# Mutations in an antibody Fv against a recombinase-like domain-containing protein

The target was a recombinase-like domain-containing protein from Alphaproteobacteria.

Target sequence: MKKPFIPYNETHQTRCREPDPYENLIGDALEAAFARGATTLGGILPVLVERDIPAPDGGAWSEASLAAELARLAA

Starting Fv, with the heavy chain (HC) and light chain (LC) each numbered sequentially: VH: EVQLVESGGGLVQPGGSLRLSCAASGFTFRLAIIHWVRQAPGKGLEWVASIFPVFGLTSYADSVKGRFTISADTSKNTAYLQMNSLRAEDTAVYYCARQQLTVGDDDDDTEALSYWGQGTLVTVSS VL: DIQMTQSPSSLSASVGDRVTITCRASQSIGDELAWYQQKPGKAPKLLIYSASSLQSGVPSRFSGSRSGTDFTLTISSLQPEDFATYYCQQYDSYTTFGQGTKVEIK

Predicted starting complex, target first:
């Protein structure tokens, strides 16, 4: 069974929800990007596009929307 | 103010191990990417490894894969570089540096390495 | 693997001279290139990011430009404090530095 992508948060929260399949797709893409050495928004974004993962609103990614989504997932 | 402080360098024999620390302050550590970059005496800069602490994602240079492990403890705002099977060519000053993930018009909103530590010297004597 | 070929490896110039340092990437990296200054015994200092954006606190005599995979750092009027080694860095994939350019002031 594939490990769910759950951002690590030690300080103030208990994780109580089931993994979101969309968030798992994002996590897999991030892992793939880092595995090929791509650590910037401009390097991560093509990996999402290659995997046909849409932005959260269903549209195309921008670097701004990717930055916002990474901040949301890190919360 | 942003600060990065490396520690743990020293003299070690070939085949030995060391663990470097990069203590960070003045920014949200878990949301940054931390890089280790080394510089052999009289030589240029060489990227070693990167970590994105909040997601636990890592990347390594081919020259250190299988020997070095980067990690982070977000409760201590500290990144680590565990160096095993050390070789003479690993002798260098090791810097940690911070990258952000950002789109900004602001000079603090760059994904380049805007903040560096002072470095810690690792000497692998044969 | 993206290789960065930096030239020249060293140069000597007089105060007031215009100095140009180049880096060539082995493949397209867009604008994901930075320039750093390093003085002896010190950590590198970011000068330019995104190929041409000047970092805060860096004097305006420093500028960066791009033509395809060729990148240029220019110091328009060299000052005594600009004695240093300069590195380019691509950060598109696996972060690669150029070999460095030592600038000596005569």
């Amino acid at each position: 069974m594939k490990k769910p992508f759950i951002p690590y948060n030690e300080t103030h929260q208990t994780r109580c929800r089931e993994p979101d399949p969309y968030e798992n797709l994002i996590g897999d893409a991030l892992e793939a990007a880092f595995a090929r050495g791509a650590t910037t928004l401009g390097g991560i974004l093509p990996v999402l596009v290659e995997r046909d993962i849409p932005a959260p609103d269903g549209g195309a990614w921008s670097e701004a929307s990717l930055a916002a989504e990474l901040a949301r997932l890190a919360a | 103010e942003v600060q990065l402080v490396e520690s743990g360098g020293g003299l070690v024999q070939p085949g030995g191990s060391l663990r470097l620390s990069c203590a960070a302050s003045g920014f949200t550590f878990r949301l940054a990417i931390i890089h280790w970059v080394r510089q052999a005496p009289g030589k240029g800069l060489e990227w070693v490894a990167s970590i994105f602490p909040v997601f636990g994602l890592t990347s390594y240079a081919d020259s250190v894969k299988g020997r070095f492990t980067i990690s982070a403890d977000t409760s201590k705002n500290t990144a680590y570089l565990q160096m095993n099977s050390l070789r003479a060519e690993d002798t260098a000053v090791y810097y940690c540096a911070r990258q952000q993930l950002t789109v900004g018009d602001d000079d603090d909103d760059t994904e380049a390495l805007s903040y560096w530590g002072q470095g810690t010297l690792v000497t692998v004597s044969s | 693997d993206i290789q960065m070929t930096q030239s020249p490896s060293s140069l000597s110039a007089s105060v007031g001279d215009r100095v140009t340092i180049t880096c060539r990437a082995s493949q397209s990296i867009g604008d994901e290139l930075a320039w750093y200054q390093q003085k002896p015994g010190k950590a590198p200092k970011l000068l330019i990011y995104s190929a041409s954006s000047l970092q805060s606190g860096v004097p305006s005599r420093f500028s960066g430009s791009r033509s395809g995979t060729d990148f240029t750092l220019t110091i328009s009027s060299l000052q005594p404090e600009d004695f240093a080694t300069y590195y380019c860095q691509q950060y598109d994939s696996y972060t690669t530095f150029g070999q460095g350019t030592k600038v000596e002031i005569k």

All structures and mutation effects described here were computed, and none was measured by experiment.

## HC I33H

HC I33, in CDR-H1, rested against target F34 and T39. Histidine here was predicted to impair binding. It reached the same residues, but HC Q99 lost its hydrogen bonds to the backbone and side chain of target T39. The polar ring probably suited this spot less well than isoleucine and disturbed the neighbouring bonds.

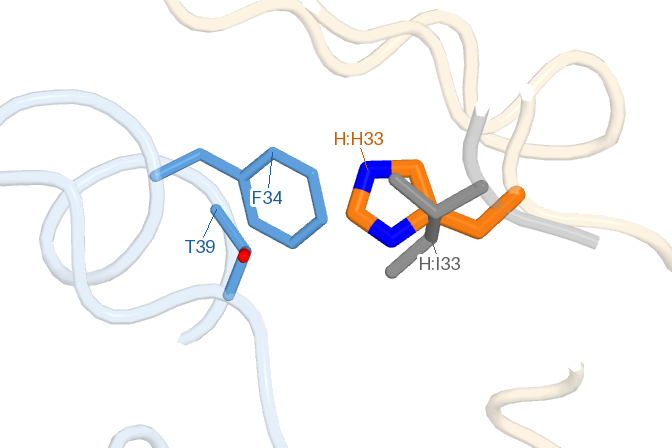
HC I33H beside target F34 and T39, with the old side chain in gray, the new one in orange and target residues in blue. The close-ups each come from a single predicted structure, whose polar contacts are dashed; some don't hold up in repeat predictions, and the text doesn't count them.

## HC V103P + HC E111Q + LC D92Y

In CDR-H3, HC V103 touched target E63 and A64. HC E111 lay against target T40 and L41, hydrogen-bonded to the L41 backbone and sat near the like charge of E63. LC D92 only grazed target G37 and A38. The variant was expected to be a stronger binder and became the parent.

HC Q111 kept the backbone bond, HC P103 had no stable contact and LC Y92 stayed peripheral. New packing appeared elsewhere: HC F55 on target L70, HC L101 on target T39 and HC T102 on target A67. A reshaped CDR-H3 may have contributed, but no single mutation could be credited.

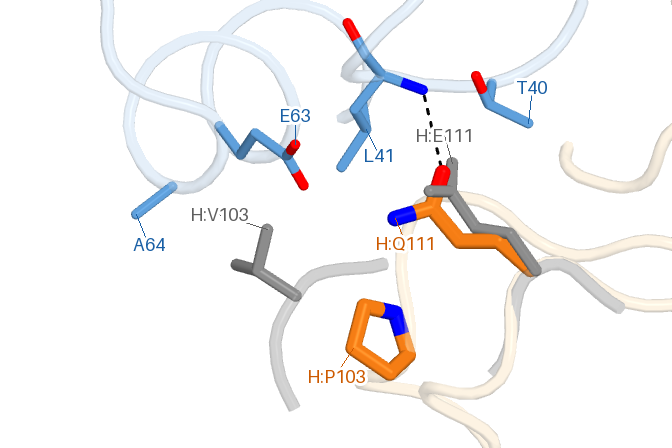
HC E111Q and HC V103P with target T40, L41, E63 and A64.

## HC I33T

HC I33 still spanned target F34 and T39 in the new parent. Threonine was expected to hurt and was not kept. It touched only target F34, and HC L101 also lost target T39. A smaller side chain bearing a hydroxyl was probably a poorer partner for the aromatic ring.

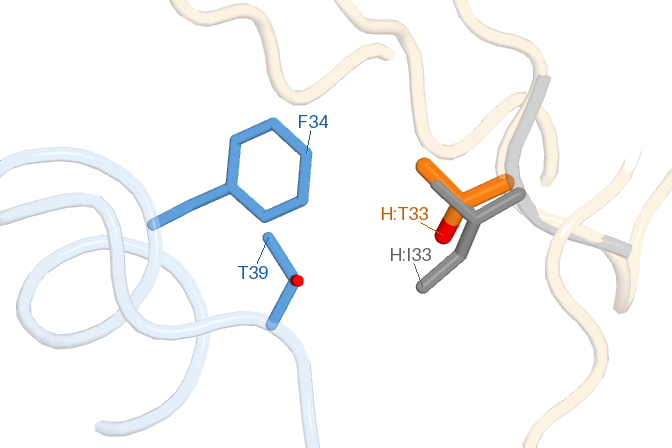
HC I33T with target F34 and T39.

## HC F55V + HC L57Y + HC T102F

In CDR-H2, HC F55 sat among target F5, L30, L70 and L73, and HC L57 covered target L30, E31 and F34. HC T102 touched target A67 and A71. Together, the mutations were predicted to impair binding.

HC V55 reached only target E31, HC Y57 lay on target F34 and A35, and HC F102 met target L70, A71 and A74. The added rings may not have made up for the one removed from the hydrophobic patch around target L30.

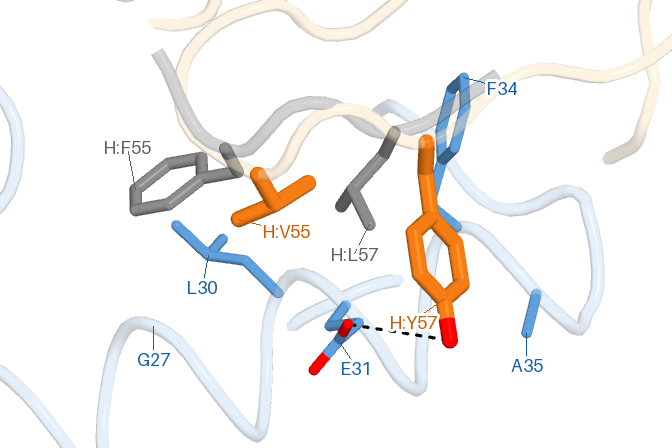
HC F55V and HC L57Y near target L30, E31, F34 and A35, with the old binder laid onto the new pose.

## HC R30I

HC R30, in CDR-H1, donated a hydrogen bond to the backbone of target A74. Isoleucine left predicted binding about the same, and the parent was retained. The new side chain could not make that bond and only brushed target A74, suggesting that the bond added little.

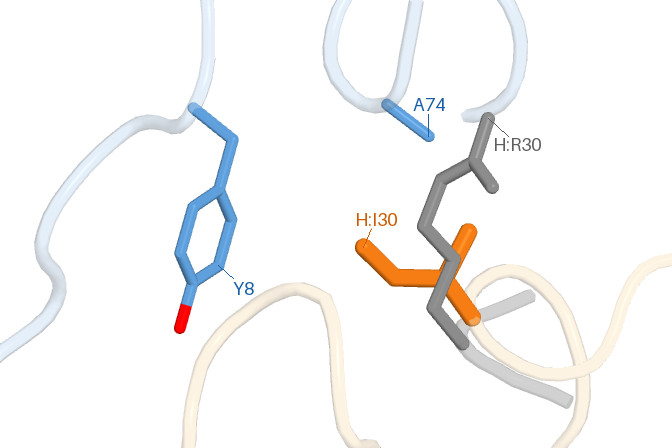
HC R30I with target Y8 and A74.

## LC Y94F

In CDR-L3, LC Y94 hydrogen-bonded to the target A35 backbone, lay over target R36 and G37, and shared a main-chain hydrogen bond with the latter. Phenylalanine was expected neither to help nor to hurt, and was not adopted. It lost the bond to target A35 but kept tyrosine's other contacts, so the hydroxyl appeared dispensable.

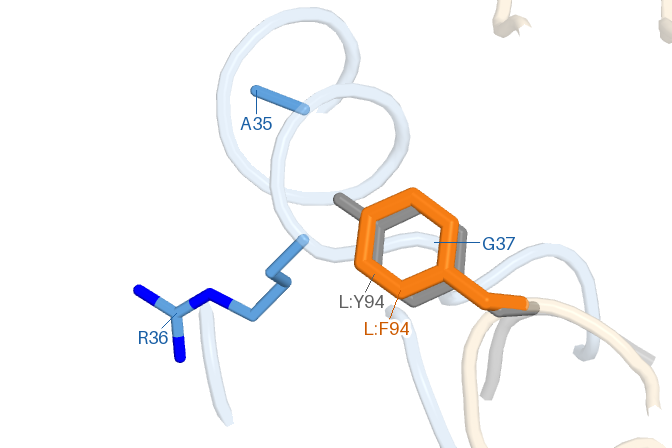
LC Y94F with target A35, R36 and G37.

## HC I33P

Proline replaced the HC isoleucine lying against target F34 and T39. This variant was expected to be a weaker binder. HC P33 made no lasting target contact, and packing by HC L31 and HC F55 changed too. Proline probably lacked the reach of isoleucine and may have altered the backbone of CDR-H1.

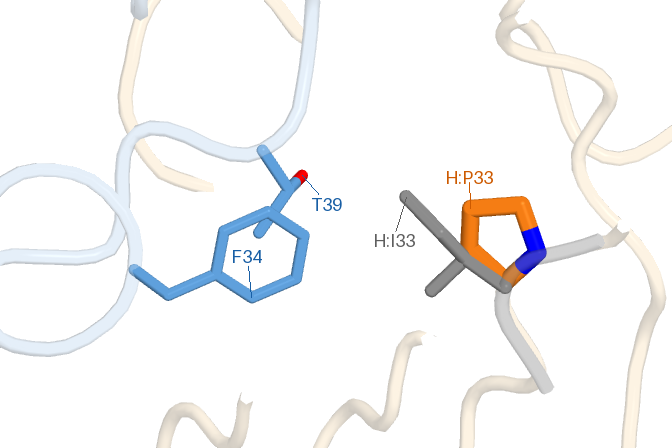
HC I33P with target F34 and T39.

## HC F55W + HC L57I + HC L101W

HC F55 and HC L57 covered the patch around target L30, while HC L101 contacted target T39, T40, L41 and L70. The combination was predicted to impair binding severely. The Fv could not be placed reliably on the target, so no new contacts could be assigned. Crowding by two tryptophans was a possible but unconfirmed cause.

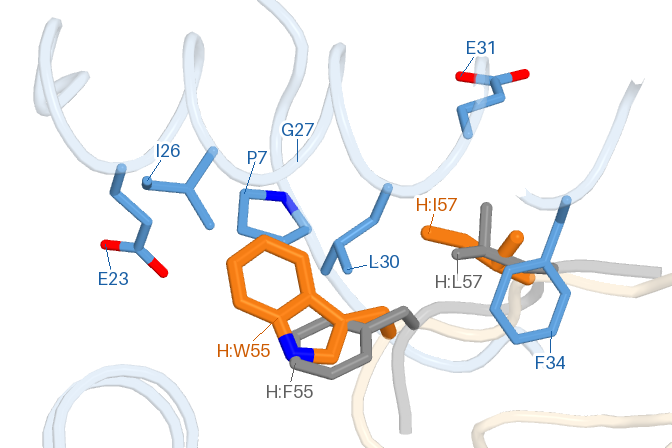
HC F55W and HC L57I with target P7, E23, I26, G27, L30, E31 and F34.

## HC F55L + HC L101A + LC Y91D

HC F55 and HC L101 each touched several target residues, sharing L70, and LC Y91 leaned on target T40. A much weaker binder was expected from this set.

The Fv shifted, leaving HC L55 just within reach of target L30 and L73, HC A101 scarcely touching target T40, and LC D91 without a steady partner. Removing nonpolar surface at three sites at once probably explained the size of the loss.

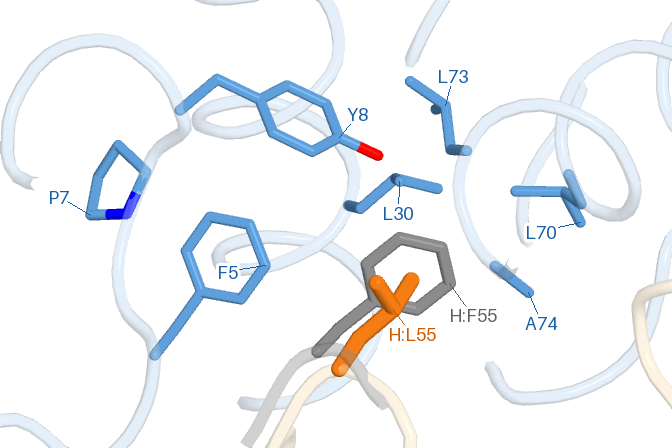
HC F55L among target F5, L30, L70, L73 and A74.

## HC V54F + HC L101W + LC Y92T

HC V54 touched target A74, HC L101 lay along target T39 to L41 and L70, and LC Y92 skimmed target G37 and A38. These mutations were expected to hurt badly.

HC F54 reached target L73 and A74, and LC T92 remained marginal. HC W101 met target L41, A67 and L70 but left T39 and T40. The pose moved, and HC Q99 lost its bond to the target T39 side chain. The bulky indole may have displaced CDR-H3, although its effect was not isolated.

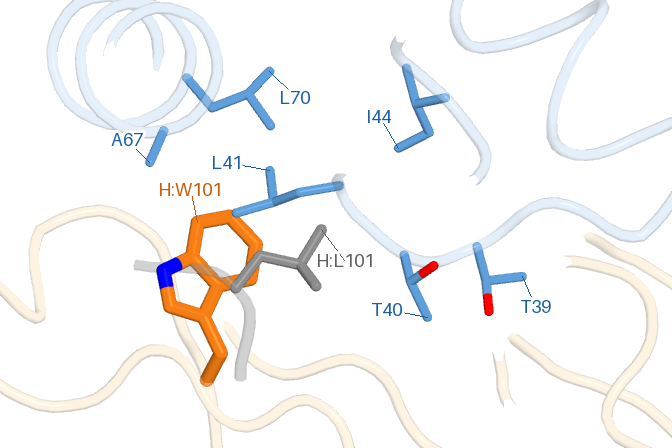
HC L101W with target T39, T40, L41, I44, A67 and L70.

## LC Y91Q

The ring of LC Y91, in CDR-L3, rested on target T40. Predicted binding hardly changed with glutamine, and the parent stayed. LC Q91 also lay against target T40, while some HC packing was gained at target F34 and lost at T39 and A74. This contact apparently did not require an aromatic ring.

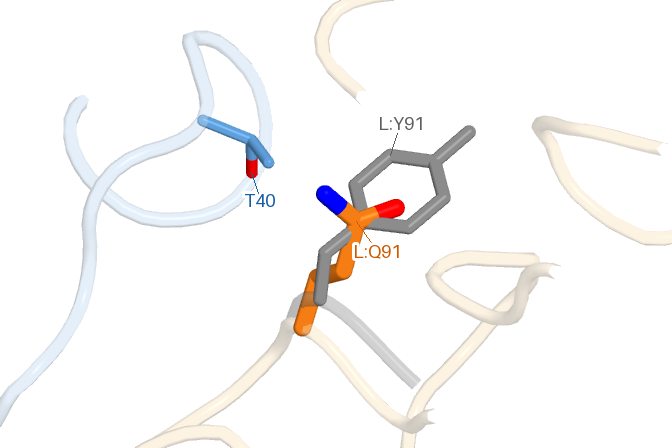
LC Y91Q with target T40.

## HC L101E + HC Q111Y + LC E32T

All three original residues engaged target T40 or L41: HC L101 by packing, HC Q111 through a bond to the L41 backbone, and LC E32 through a bond to T40. Replacing them was predicted to impair binding.

In a shifted pose, HC E101 had no stable contact and LC T32 only grazed target G42 and P46. HC Y111 lay on target E63 and bonded to the A64 backbone. The likely cost was the loss of the original contacts, perhaps compounded by placing a charge near nonpolar target L41.

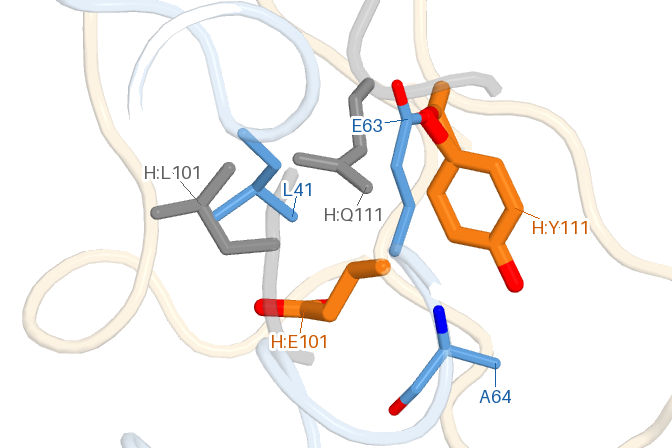
HC Q111Y and HC L101E near target L41, E63 and A64, with the old binder laid onto the new pose.

## HC V54L

HC V54, in CDR-H2, contacted only target A74. Leucine was predicted to improve binding, and this variant became the parent.

HC L54 reached target L73 as well as A74. Around it, HC L31 gained target L70 and HC F52 gained target L30, while HC F55 left target L70 and L73 for G27. The longer side chain probably covered the end of the target's last helix better and let its neighbours repack.

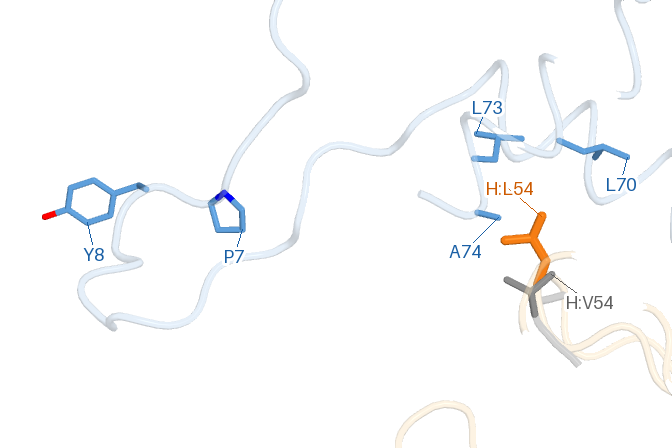
HC V54L with target P7, Y8, L70, L73 and A74.

## HC R30S + LC Q55K + LC Y94G

HC R30 touched target A74 and bonded to its backbone, LC Q55 had no steady contact, and LC Y94 engaged target A35 to G37. The variant was expected to be a weaker binder than the new parent.

HC S30 scarcely reached target A74, and LC K55 remained without a partner. LC G94 kept only the main-chain bond to target G37. Since HC R30I and LC Y94F had been tolerated, losing the ring at LC 94, or adding glycine's flexibility, was the likeliest cause.

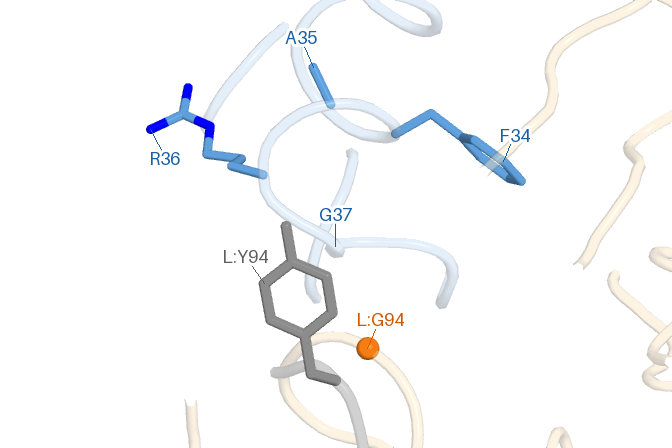
LC Y94G with target F34, A35, R36 and G37.

## HC L57A + HC T102S + HC Q111E

HC L57 lay on target L30, E31 and F34, and HC T102 now only brushed target L41 and A67. HC Q111 touched target T40 and L41 and bonded to the L41 backbone. The mutations were expected to help and were carried forward.

HC A57 kept the same partners, and HC S102 stayed marginal. HC E111, the starting residue, kept the backbone bond despite the nearby charge of target E63. HC S59 gained packing on target F34 and a bond to its backbone, and HC P103 gained target L41. Alanine may have let CDR-H2 settle closer, though the three effects were not separated.

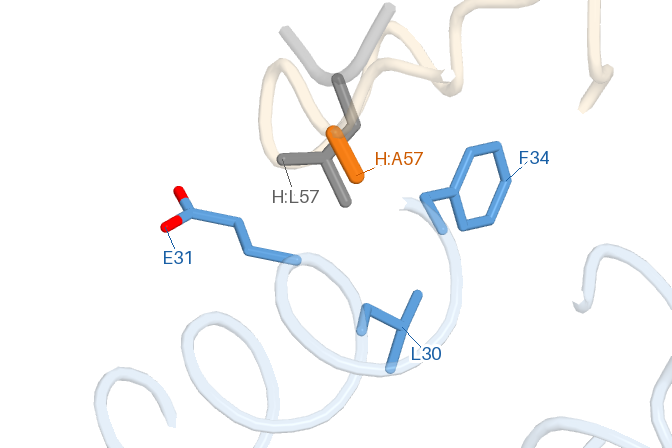
HC L57A with target L30, E31 and F34.

## LC E32D

LC E32, in CDR-L1, hydrogen-bonded to target T40. Aspartate was predicted to leave binding essentially unchanged and was not kept. One methylene shorter, it lost the bond and barely reached target T40, implying that the bond was of minor importance.

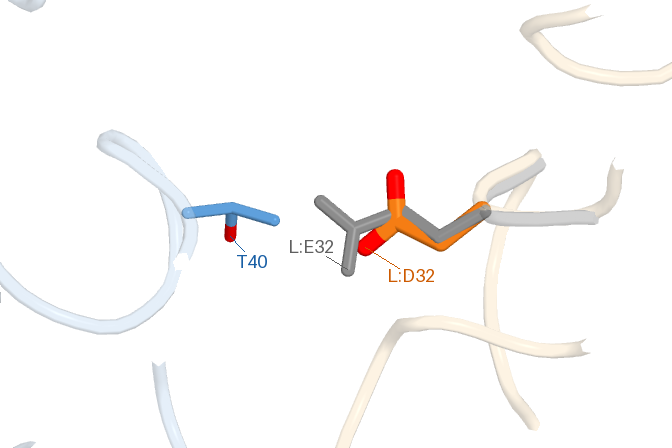
LC E32D with target T40.

## HC L101F

HC L101 rested against target T40 and L41. The phenylalanine variant was expected to bind about as well as the parent, which was retained. The ring kept target L41 and exchanged T40 for I44 and L70, so gains and losses probably balanced.

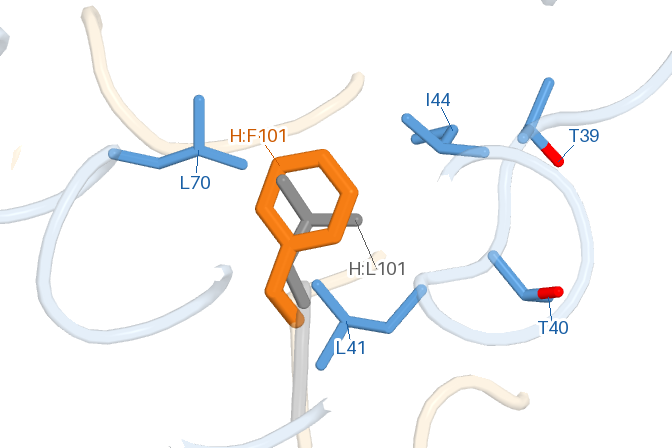
HC L101F with target T39, T40, L41, I44 and L70.

## HC V54L + HC L57A + HC T102S + HC V103P + LC D92Y

The best design carried these five mutations. It was expected to be a much stronger binder than the starting Fv, and its interface was modelled with confidence.

Final sequence: VH: EVQLVESGGGLVQPGGSLRLSCAASGFTFRLAIIHWVRQAPGKGLEWVASIFPLFGATSYADSVKGRFTISADTSKNTAYLQMNSLRAEDTAVYYCARQQLSPGDDDDDTEALSYWGQGTLVTVSS VL: DIQMTQSPSSLSASVGDRVTITCRASQSIGDELAWYQQKPGKAPKLLIYSASSLQSGVPSRFSGSRSGTDFTLTISSLQPEDFATYYCQQYYSYTTFGQGTKVEIK

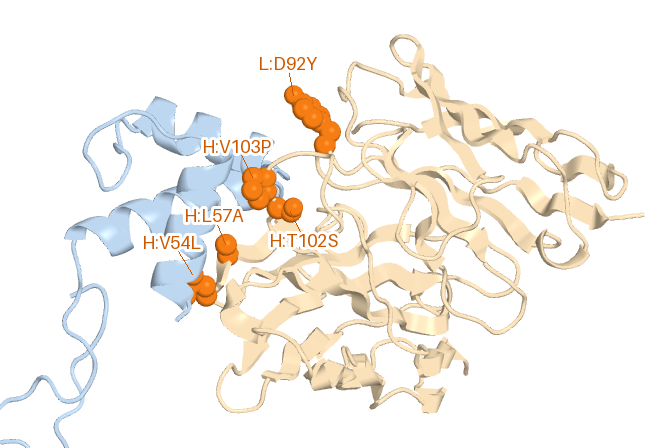
The final complex, with the target in pale blue, the Fv in pale orange and side chains that differ from the start as orange spheres.

The predictions favored nonpolar cover for the target helices bearing L30, F34 and L70 to A74, supplied by HC L31, I33, F52, L54, F55 and A57. Single mutations gave the clearest evidence: isoleucine outperformed histidine, threonine and proline at HC 33, and leucine outperformed valine at HC 54. Support for phenylalanine at HC 55, a small residue at HC 57 and proline at HC 103 came only from combinations.

Along target A35 to L41, the favored designs had a ring at LC 94, leucine or phenylalanine at HC 101, and hydrogen bonds to the target backbone from HC Q99 and from glutamate or glutamine at HC 111. The side-chain bonds of HC R30, LC E32 and LC Y94 each appeared dispensable. The changes to avoid, all seen only alongside other mutations, were replacing HC F55, putting alanine, glutamate or tryptophan at HC 101, and reducing LC Y94 to glycine.